Reshaping a nanobody against a bacterial DUF4280 protein

The target, a bacterial DUF4280 domain-containing protein: MANYLTTTSTILCPHGGRANLLTSNTKVFANGSPILLASDIHTVIGCPFTLPNGKPSPCIRIEWSAGSTQTSANSRAPLLKNSIGKCYNAENAIQGVAIIANSQMKASAL

The starting nanobody: QVQLQESGGGLVQAGGSLRLSCAASGTIFSIHMMGWYRQAPGKEREFVAAILSDGFLAYADSVKGRFTISRDNAKNTVYLQMNSLKPEDTAVYYCAVNARTRDGPGYFMYWGQGTQVTVSS

Backbone model:
């Protein structure tokens, strides 16, 4: 079992913006959800980050490293829990590394 | 204008527990995120856990099921309950807060000074 990322994964920017996990993949699934590809563009929503000089600088997208896998080199590689995503602002500046996490909408104990 | 005070670190044997606290003070208008990062010697700072303003919880895979993040909104305080500690959890733990001050132009990232957690075998 590979540690695939899917449309139901949790991915954030370092500032708490949330990735919208769309994929062009309609055919390969893990645990009932489509897997994400390194070629997918994942927009970031809700990042409120502001630079020290007061300029708004939200993360707006994540771009993934084309993994050094034994499969296709650039566009069809699946994303894994060990994949590295760079978070960019609208000026194409890297603002940190994407957080690949597990999520709960509520506390674990009810 | 935002200050973070971390506490709760220390030395503990493997399998033990610690509870970290981070209190945010100052002219805080709104908090978007409170969380914890950690940095072991010679390694990059890595994400541990976060709680967002709408109650959304996120955990690094390496701490899932062992660590629990929570907050007390009345005190602007975030907690990290760390159970089943392992030697690889040894690091300086940093509180991180994304917050807007009353007079500030937007949301900034604030960092604590760090608290040492050492897990002995």
């Amino acid at each position: 079992m590979a540690n695939y990322l899917t449309t139901t994964s949790t991915i954030l920017c370092p500032h708490g913006g949330r990735a919208n996990l769309l994929t062009s993949n309609t055919k390969v699934f893990a645990n009932g959800s489509p897997i994400l590809l390194a070629s997918d563009i994942h927009t970031v929503i809700g990042c409120p980050f502001t630079l020290p000089n007061g300029k708004p600088s939200p993360c707006i997208r994540i771009e993934w490293s084309a993994g050094s896998t034994q499969t296709s080199a650039n566009s069809r590689a699946p994303l894994l829990k060990n994949s590295i995503g760079k978070c960019y602002n609208a000026e194409n500046a890297i603002q940190g590394v994407a957080i690949i996490a597990n999520s709960q909408m509520k506390a674990s104990a009810l | 204008q935002v200050q973070l005070q971390e506490s709760g670190g220390g030395l503990v044997q493997a399998g033990g527990s610690l509870r970290l606290s981070c209190a945010a003070s100052g002219t805080i208008f709104s908090i978007h995120m409170m969380g914890w990062y950690r940095q072991a010697p010679g390694k990059e700072r890595e994400f541990v856990a976060a709680i967002l303003s709408d109650g959304f919880l996120a955990y690094a895979d390496s701490v899932k099921g062992r660590f629990t993040i929570s907050r007390d909104n009345a005190k602007n305080t975030v907690y990290l309950q760390m159970n089943s500690l392992k030697p690889e959890d040894t690091a300086v733990y940093y509180c991180a807060v994304n917050a807007r001050t009353r007079d500030g132009p937007g949301y900034f990232m604030y960092w604590g000074q760090g608290t040492q957690v050492t897990v002995s075998s």

Residues are numbered sequentially along each chain, not by an antibody scheme. The structures and outcomes described here all come from computational predictions of the interface, and none was measured.

The site spanned strands and loops of the target. In the starting model, the nanobody's CDR2 ran alongside the target strand containing Asn102, Ser103 and Gln104, while CDR3 met a loop around Pro48, Thr50 and Leu51. CDR1 lay against the target's His15 and Gly16. The binder's Asp54 and Asp61 formed salt bridges with the target's Arg18 and Lys81, respectively. Each candidate was made from, and compared with, the best design up to that point, called the parent sequence. All replacements were in the binder.

1. Tyr59Trp, in CDR2, improved predicted binding greatly. The tyrosine had joined the target's Asn102 through a backbone-to-backbone hydrogen bond. Tryptophan kept that link, added hydrogen bonding from its backbone, and lay against the target's Asn102, Ser103 and Gln104. Its broader ring probably covered strand surface that tyrosine left open. Elsewhere, the binder's Leu52 gained contact with the target's Gly16, and the binder's Lys64 left Asn102. This became the parent sequence.

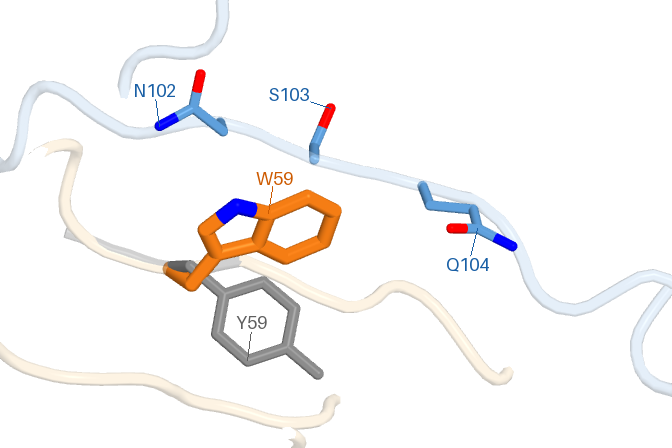
Tyr59Trp beside the target's Asn102, Ser103 and Gln104, with the old side chain gray, the new one orange and target residues blue. Each close-up shows one of several predicted models, with close polar atoms joined by dashes; the text counts only contacts that most of the models share.

2. With Leu52Val + Asp54Glu, both in CDR2, predicted affinity decreased. Leucine had rested against the target's Gly16 and Arg18, whereas the shorter valine only grazed Gly16. Glutamate kept the negative charge but lost the salt bridge to Arg18, a reminder that charge pairing also depends on geometry. Either loss could have been responsible.

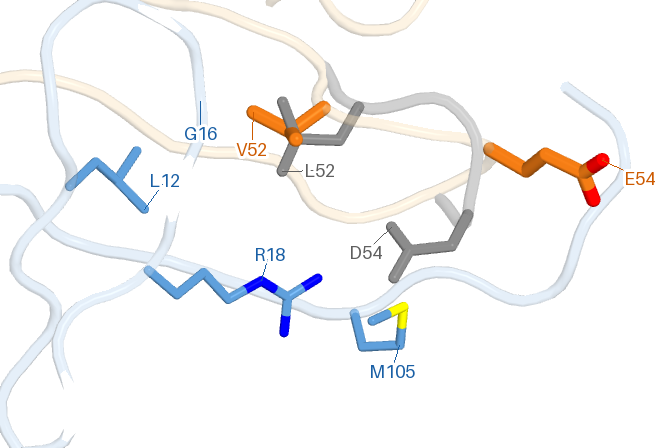
Leu52Val + Asp54Glu near the target's Leu12, Gly16 and Arg18.

3. The CDR2 candidate Ile51Val + Leu57Arg was predicted to bind more weakly. Position 51 had no lasting contact with the target in either form. Arg57 preserved the backbone pairing with the target's Gln104 and added a hydrogen bond to it, but gave up leucine's contact with the target's Lys106. Placing a positive charge near that lysine may have hurt, although an internal effect of Val51 could not be excluded.

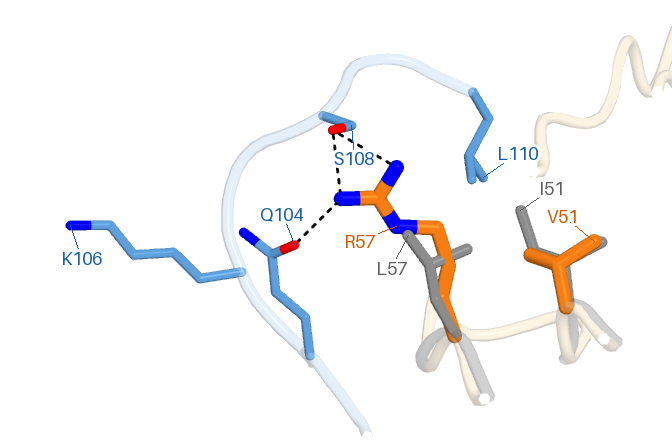
Ile51Val + Leu57Arg with the target's Gln104 and Lys106.

4. Met33Leu + Gly106Pro reduced predicted binding sharply. In CDR1, leucine only brushed the target's His15 and Gly16, much as methionine had. In CDR3, proline turned a faint contact with the target's Thr50 into close packing and a backbone hydrogen bond. The binder's Pro105 also reached the target's Pro52, while the binder's Phe108 lost its hold on Thr50. These contacts did not explain so large a drop, though a rigid proline might have strained the loop.

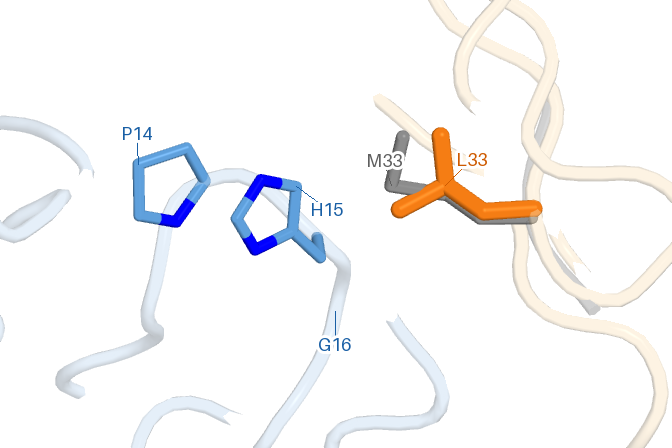
Met33Leu next to the target's Pro14, His15 and Gly16.

5. Predicted binding was reduced by Leu52Ile + Phe108Asn. The CDR3 phenylalanine had spread across the target's Thr50, Leu51, Pro52 and Gly54, but the small, polar asparagine made only glancing contact with that loop. Ile52 kept the target's Gly16 and lost Arg18, and the binder's His32 no longer hydrogen-bonded to the Gly16 backbone. Both replacements thinned the interface, so both may have contributed.

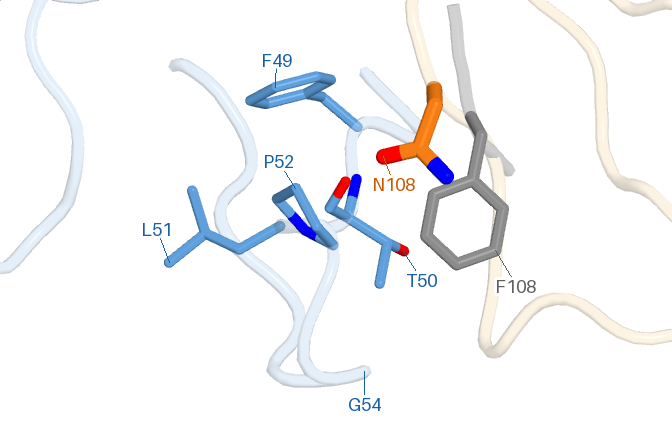
Phe108Asn at the target's Thr50, Leu51, Pro52 and Gly54.

6. Tyr107Gln, in CDR3, caused a large decrease in predicted affinity, and the nanobody could no longer be placed reliably on the target. Tyrosine had lain against the target's Pro48 while its backbone hydrogen-bonded to Thr50. Glutamine has the same backbone, so the ring was the likely missing piece. Aromatic rings stack well on proline, and this one may have held the loop in position.

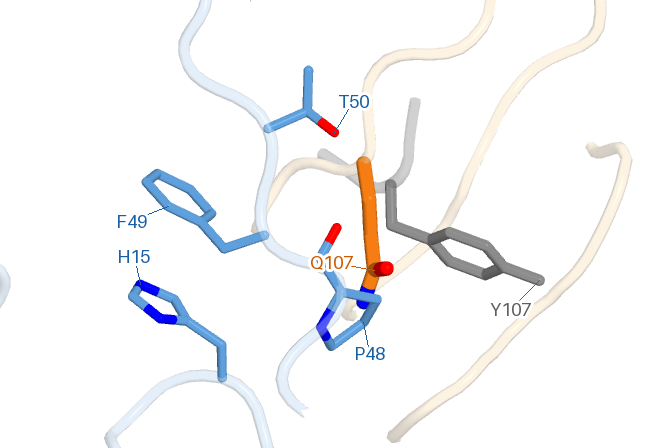
Tyr107Gln laid onto the parent's pose, near the target's Pro48, Phe49 and Thr50.

7. Leu52Val + Tyr107Ser + Phe108Asp was predicted to bind far more weakly, with no dependable model of the complex. It removed the CDR3 rings that had covered the target loop from Pro48 to Gly54, and shortened the side chain facing the target's Gly16 and Arg18. Serine and aspartate offered little nonpolar surface in return. Given candidate 6, losing Tyr107 may have been enough.

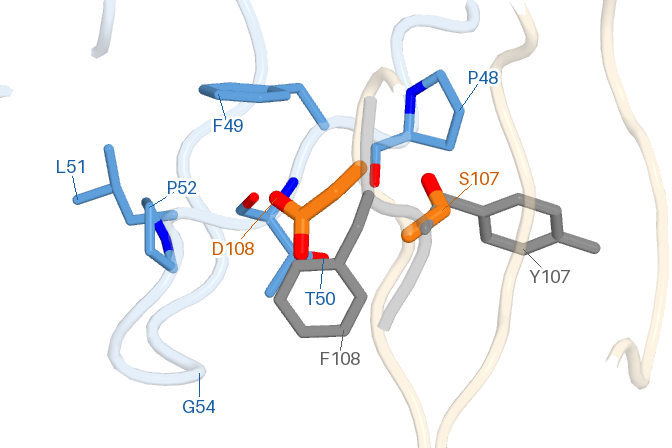
Tyr107Ser + Phe108Asp laid onto the parent's pose, along the target's Pro48, Thr50, Leu51 and Pro52.

8. For His32Tyr + Trp59Tyr + Phe108Arg, predicted binding was strongly reduced and the binding orientation was uncertain. In the parent, the CDR1 histidine had touched the target's Pro48 and hydrogen-bonded to the Gly16 backbone. This candidate enlarged that residue, gave up the favorable tryptophan and put a charge against a largely nonpolar target loop. Their separate effects could not be distinguished.

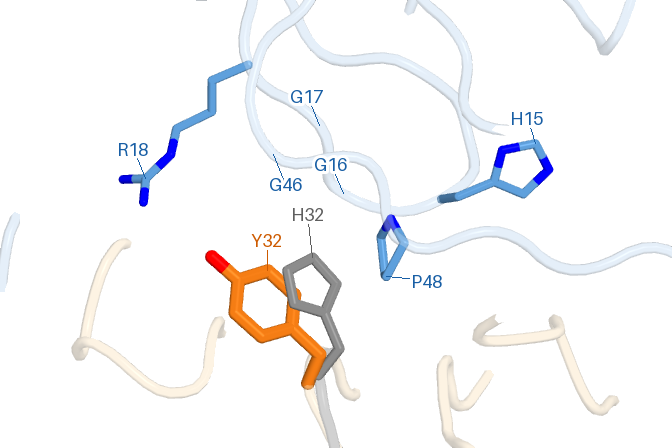
His32Tyr laid onto the parent's pose, near the target's Gly16, Arg18 and Pro48.

9. Predicted affinity decreased steeply with Asp54Tyr + Gly55Pro + Gly106Arg, which yielded no trustworthy arrangement. Tyrosine could not reproduce the salt bridge to the target's Arg18. The binder's Gly55 had paired its backbone with the target's Lys106, and proline, with its restricted angles and missing amide hydrogen, may have disrupted that pairing. Arg106 added bulk to CDR3 where glycine had only skimmed the target's Thr50.

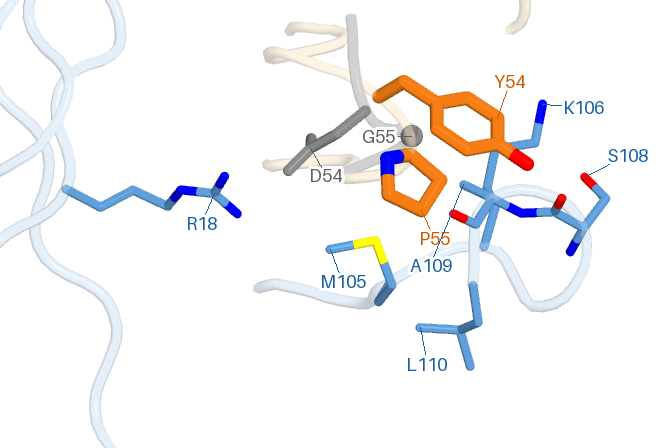
Asp54Tyr + Gly55Pro laid onto the parent's pose, beside the target's Arg18, Met105 and Lys106.

10. Ala58Leu + Tyr107Asp greatly reduced predicted binding and left the docking unresolved. The CDR2 alanine had sat in light contact with the target's Leu12, Ala101, Asn102 and Ser103. Whether leucine fitted there remained unknown, because aspartate simultaneously removed the ring from the target's Pro48, a loss that could account for the result alone.

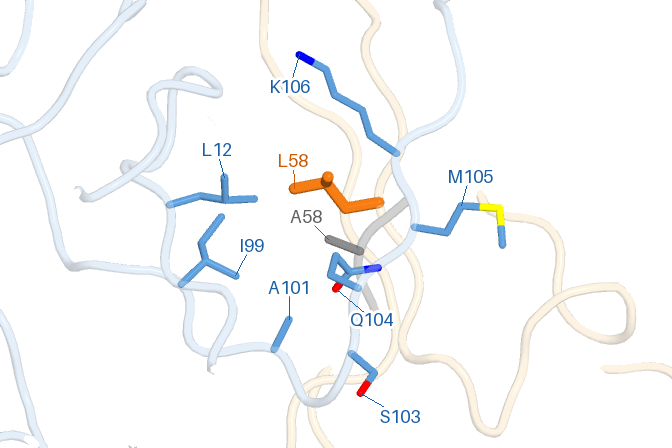
Ala58Leu among the target's Leu12, Ala101 and Ser103.

11. The pair Trp59Tyr + Phe108Tyr was predicted to bind more weakly. Tyr59 retained the backbone pairing with the target's Asn102 but lost tryptophan's coverage of the strand. The binder's Leu52 and Leu57 also slipped from the target's Gly16 and Lys106, respectively, while the binder's Lys64 returned to Asn102. Tyr108 kept most of phenylalanine's contacts, so undoing candidate 1 was the likelier cause.

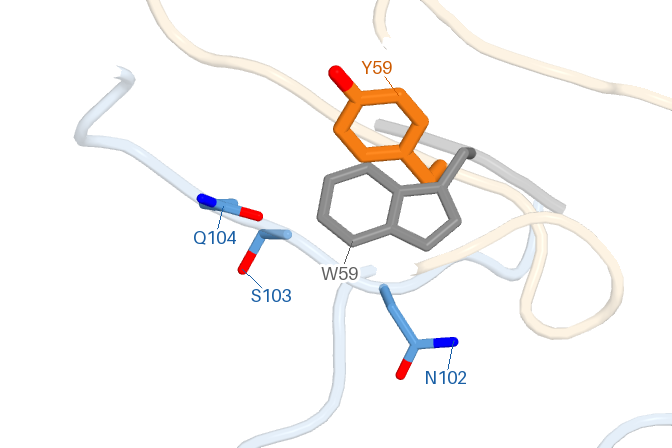
Trp59Tyr alongside the target's Asn102, Ser103 and Gln104.

12. With Asn98Phe + Tyr107Leu, both in CDR3, predicted binding was much reduced and no credible complex emerged. Asparagine had been in slight contact with the target's His15 and Pro48, and phenylalanine may have crowded that space. Leucine kept position 107 hydrophobic but lacked a flat face to present to Pro48. Neither explanation was tested separately.

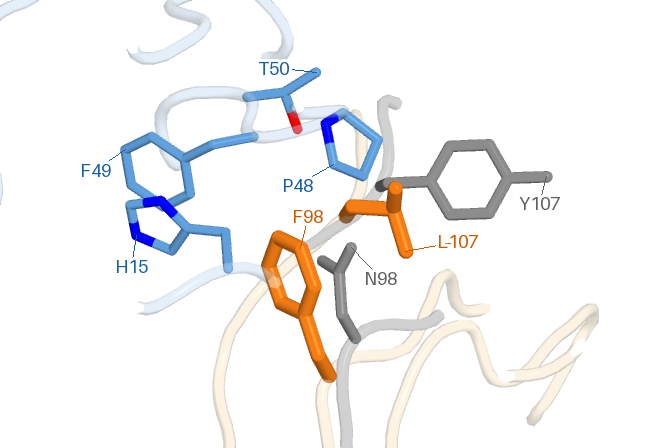
Asn98Phe + Tyr107Leu near the target's His15, Pro48 and Thr50.

13. Leu52Tyr + Trp59Ser + Asn98Phe produced a large decrease in predicted affinity, without a reliable placement on the target. Serine was too small to cover the target strand from Asn102 to Gln104 as tryptophan had. The other replacements introduced bulky rings where the parent faced the target's Gly16, Arg18 and His15. Lost packing and crowding were both plausible.

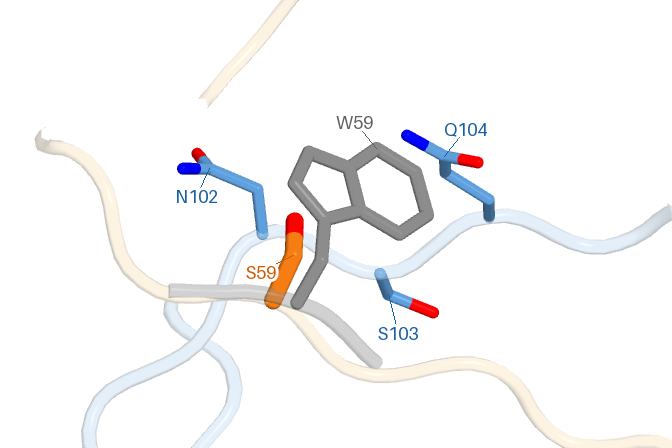
Trp59Ser facing the target's Asn102, Ser103 and Gln104.

14. Ala58Ile reduced predicted binding. Alanine had only approached the target's Leu12 and the nearby strand, whereas isoleucine pressed against Leu12 and Ser103. The contacts alone did not explain the result, since the packing looked fuller. The branched side chain may have been awkward to accommodate among the neighbors it had in this parent.

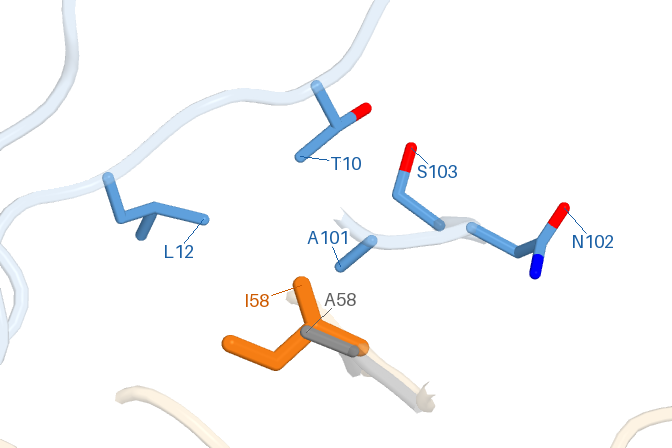
Ala58Ile beside the target's Leu12, Ala101 and Ser103.

15. The Tyr107Arg candidate was predicted to bind much more weakly, and its position on the target was uncertain. Arginine is long and has a planar tip, but it is also flexible and charged, and it apparently could not stand in for the ring on the target's Pro48. As in candidate 6, changing this side chain alone was enough to unsettle the modelled complex.

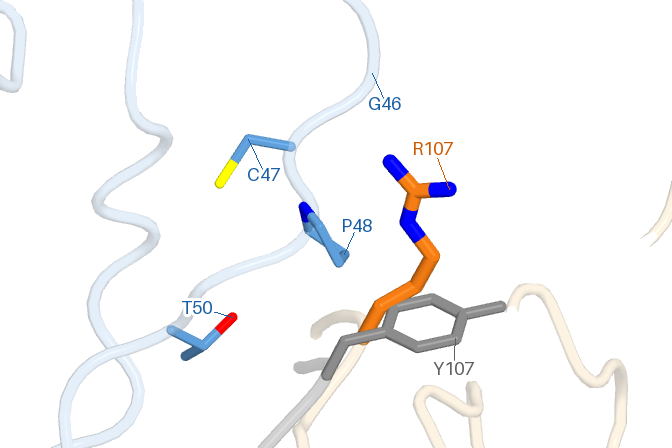
Tyr107Arg laid onto the parent's pose, near the target's Gly46, Pro48 and Thr50.

16. Predicted affinity decreased markedly with Trp59Tyr + Phe108Arg, and the model settled on no convincing orientation. Candidate 11 had also carried Tyr59, yet stayed docked with a smaller loss. The only difference was arginine instead of tyrosine at position 108, which suggested that a long, charged side chain suited the target's Thr50, Leu51 and Pro52 poorly.

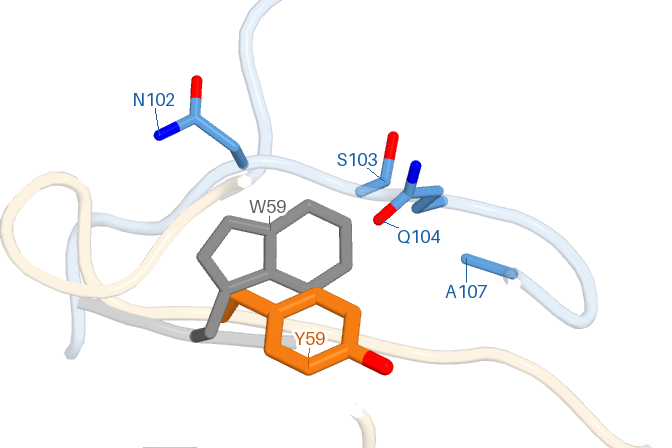
Trp59Tyr with the target's Asn102, Ser103 and Gln104.

17. Phe56Leu + Ala58Ile + Met109Gln improved predicted binding. In CDR2, Leu56 kept phenylalanine's contacts with the target's Arg18, Ser103 and Met105 but let go of Thr10, while Ile58 nestled against Leu12, Ala101 and Ser103. In CDR3, Gln109 stayed on the target's His15 and traded contact with Phe49 for a hydrogen bond to the Pro14 backbone. The binder's Asn98 also closed onto His15. Ile58 had been unfavorable alone, so perhaps the smaller Leu56 made room for it, or the other replacements outweighed its cost. All three were carried into the new parent sequence.

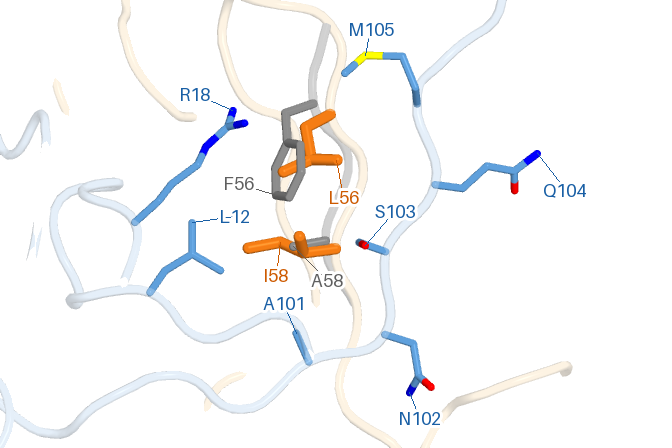
Phe56Leu + Ala58Ile with the target's Leu12, Arg18, Ala101, Ser103 and Met105.

18. With Asn98Ala, predicted binding was reduced. Asparagine had rested on the target's His15, which alanine was too short to reach steadily. The binder's Gln109 also lost its hydrogen bond to the target's Pro14, and the binder's His32 lost contact with Gly16. Position 98 appeared to need enough bulk to meet His15 and support its neighbors.

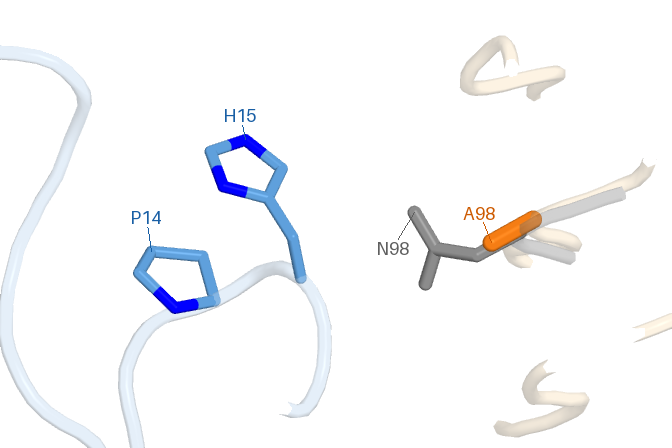
Asn98Ala near the target's Pro14 and His15.

19. Asn98Ile + Phe108Gln was predicted to bind more tightly. Isoleucine maintained contact with the target's His15 using a nonpolar side chain. Glutamine exchanged phenylalanine's packing for hydrogen bonds to the backbone of the target's Thr50 and Leu51, perhaps reaching groups that the shorter asparagine of candidate 5 could not. The gain came even though the binder's Tyr107 lost part of its hydrogen bonding to Thr50 and Gln109 lost its bond to Pro14. Neither replacement was tested alone, and both were kept.

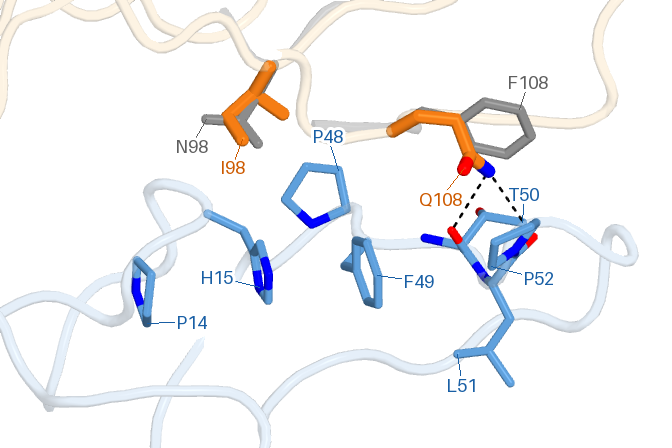
Asn98Ile + Phe108Gln with the target's His15, Thr50, Leu51 and Pro52.

Candidate 19 was the best design overall. It carried Phe56Leu + Ala58Ile + Tyr59Trp + Asn98Ile + Phe108Gln + Met109Gln, had a confidently modelled interface, and was predicted to bind far more tightly than the starting nanobody.

The final sequence: QVQLQESGGGLVQAGGSLRLSCAASGTIFSIHMMGWYRQAPGKEREFVAAILSDGLLIWADSVKGRFTISRDNAKNTVYLQMNSLKPEDTAVYYCAVIARTRDGPGYQQYWGQGTQVTVSS

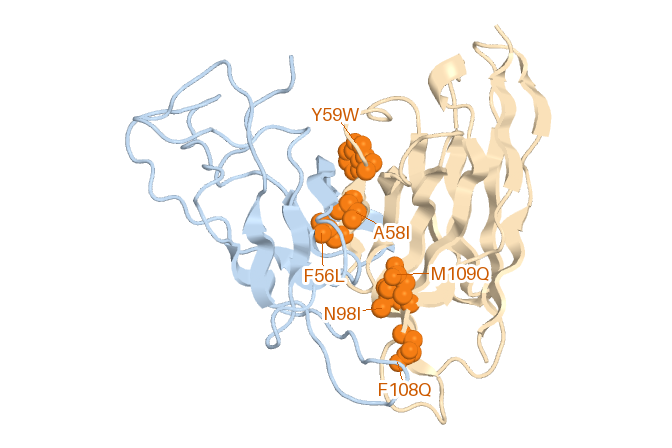
The whole final complex, with the target pale blue, the binder pale orange and side chains that differ from the start as orange spheres.

Along the target stretch from Asn102 to Lys106, the predictions favored backbone pairing through the binder's Gly55, Leu57 and Trp59, with the broad tryptophan ring covering the strand. Leu56 and Ile58 supplied neighboring nonpolar contacts, although Ile58 was favored only in combination. The preferred designs also retained Leu52 against the target's Gly16, and Asp54 and Asp61 opposite the target's Arg18 and Lys81.

In CDR3, the predictions favored tyrosine at position 107, lying on the target's Pro48; no other aromatic was tried there. Position 108 could either cover the adjacent target loop with phenylalanine or, alongside Ile98, hydrogen-bond to its backbone with glutamine. Position 98 did best with a medium-sized side chain against the target's His15.

The clearest things to avoid were losing the ring at 107, shrinking Trp59, placing arginine at 108 and trimming position 98 to alanine. Replacing Leu52 or Asp54, or introducing proline at 55 or 106, also accompanied weaker predicted binding, though only in combinations that left the individual effects uncertain.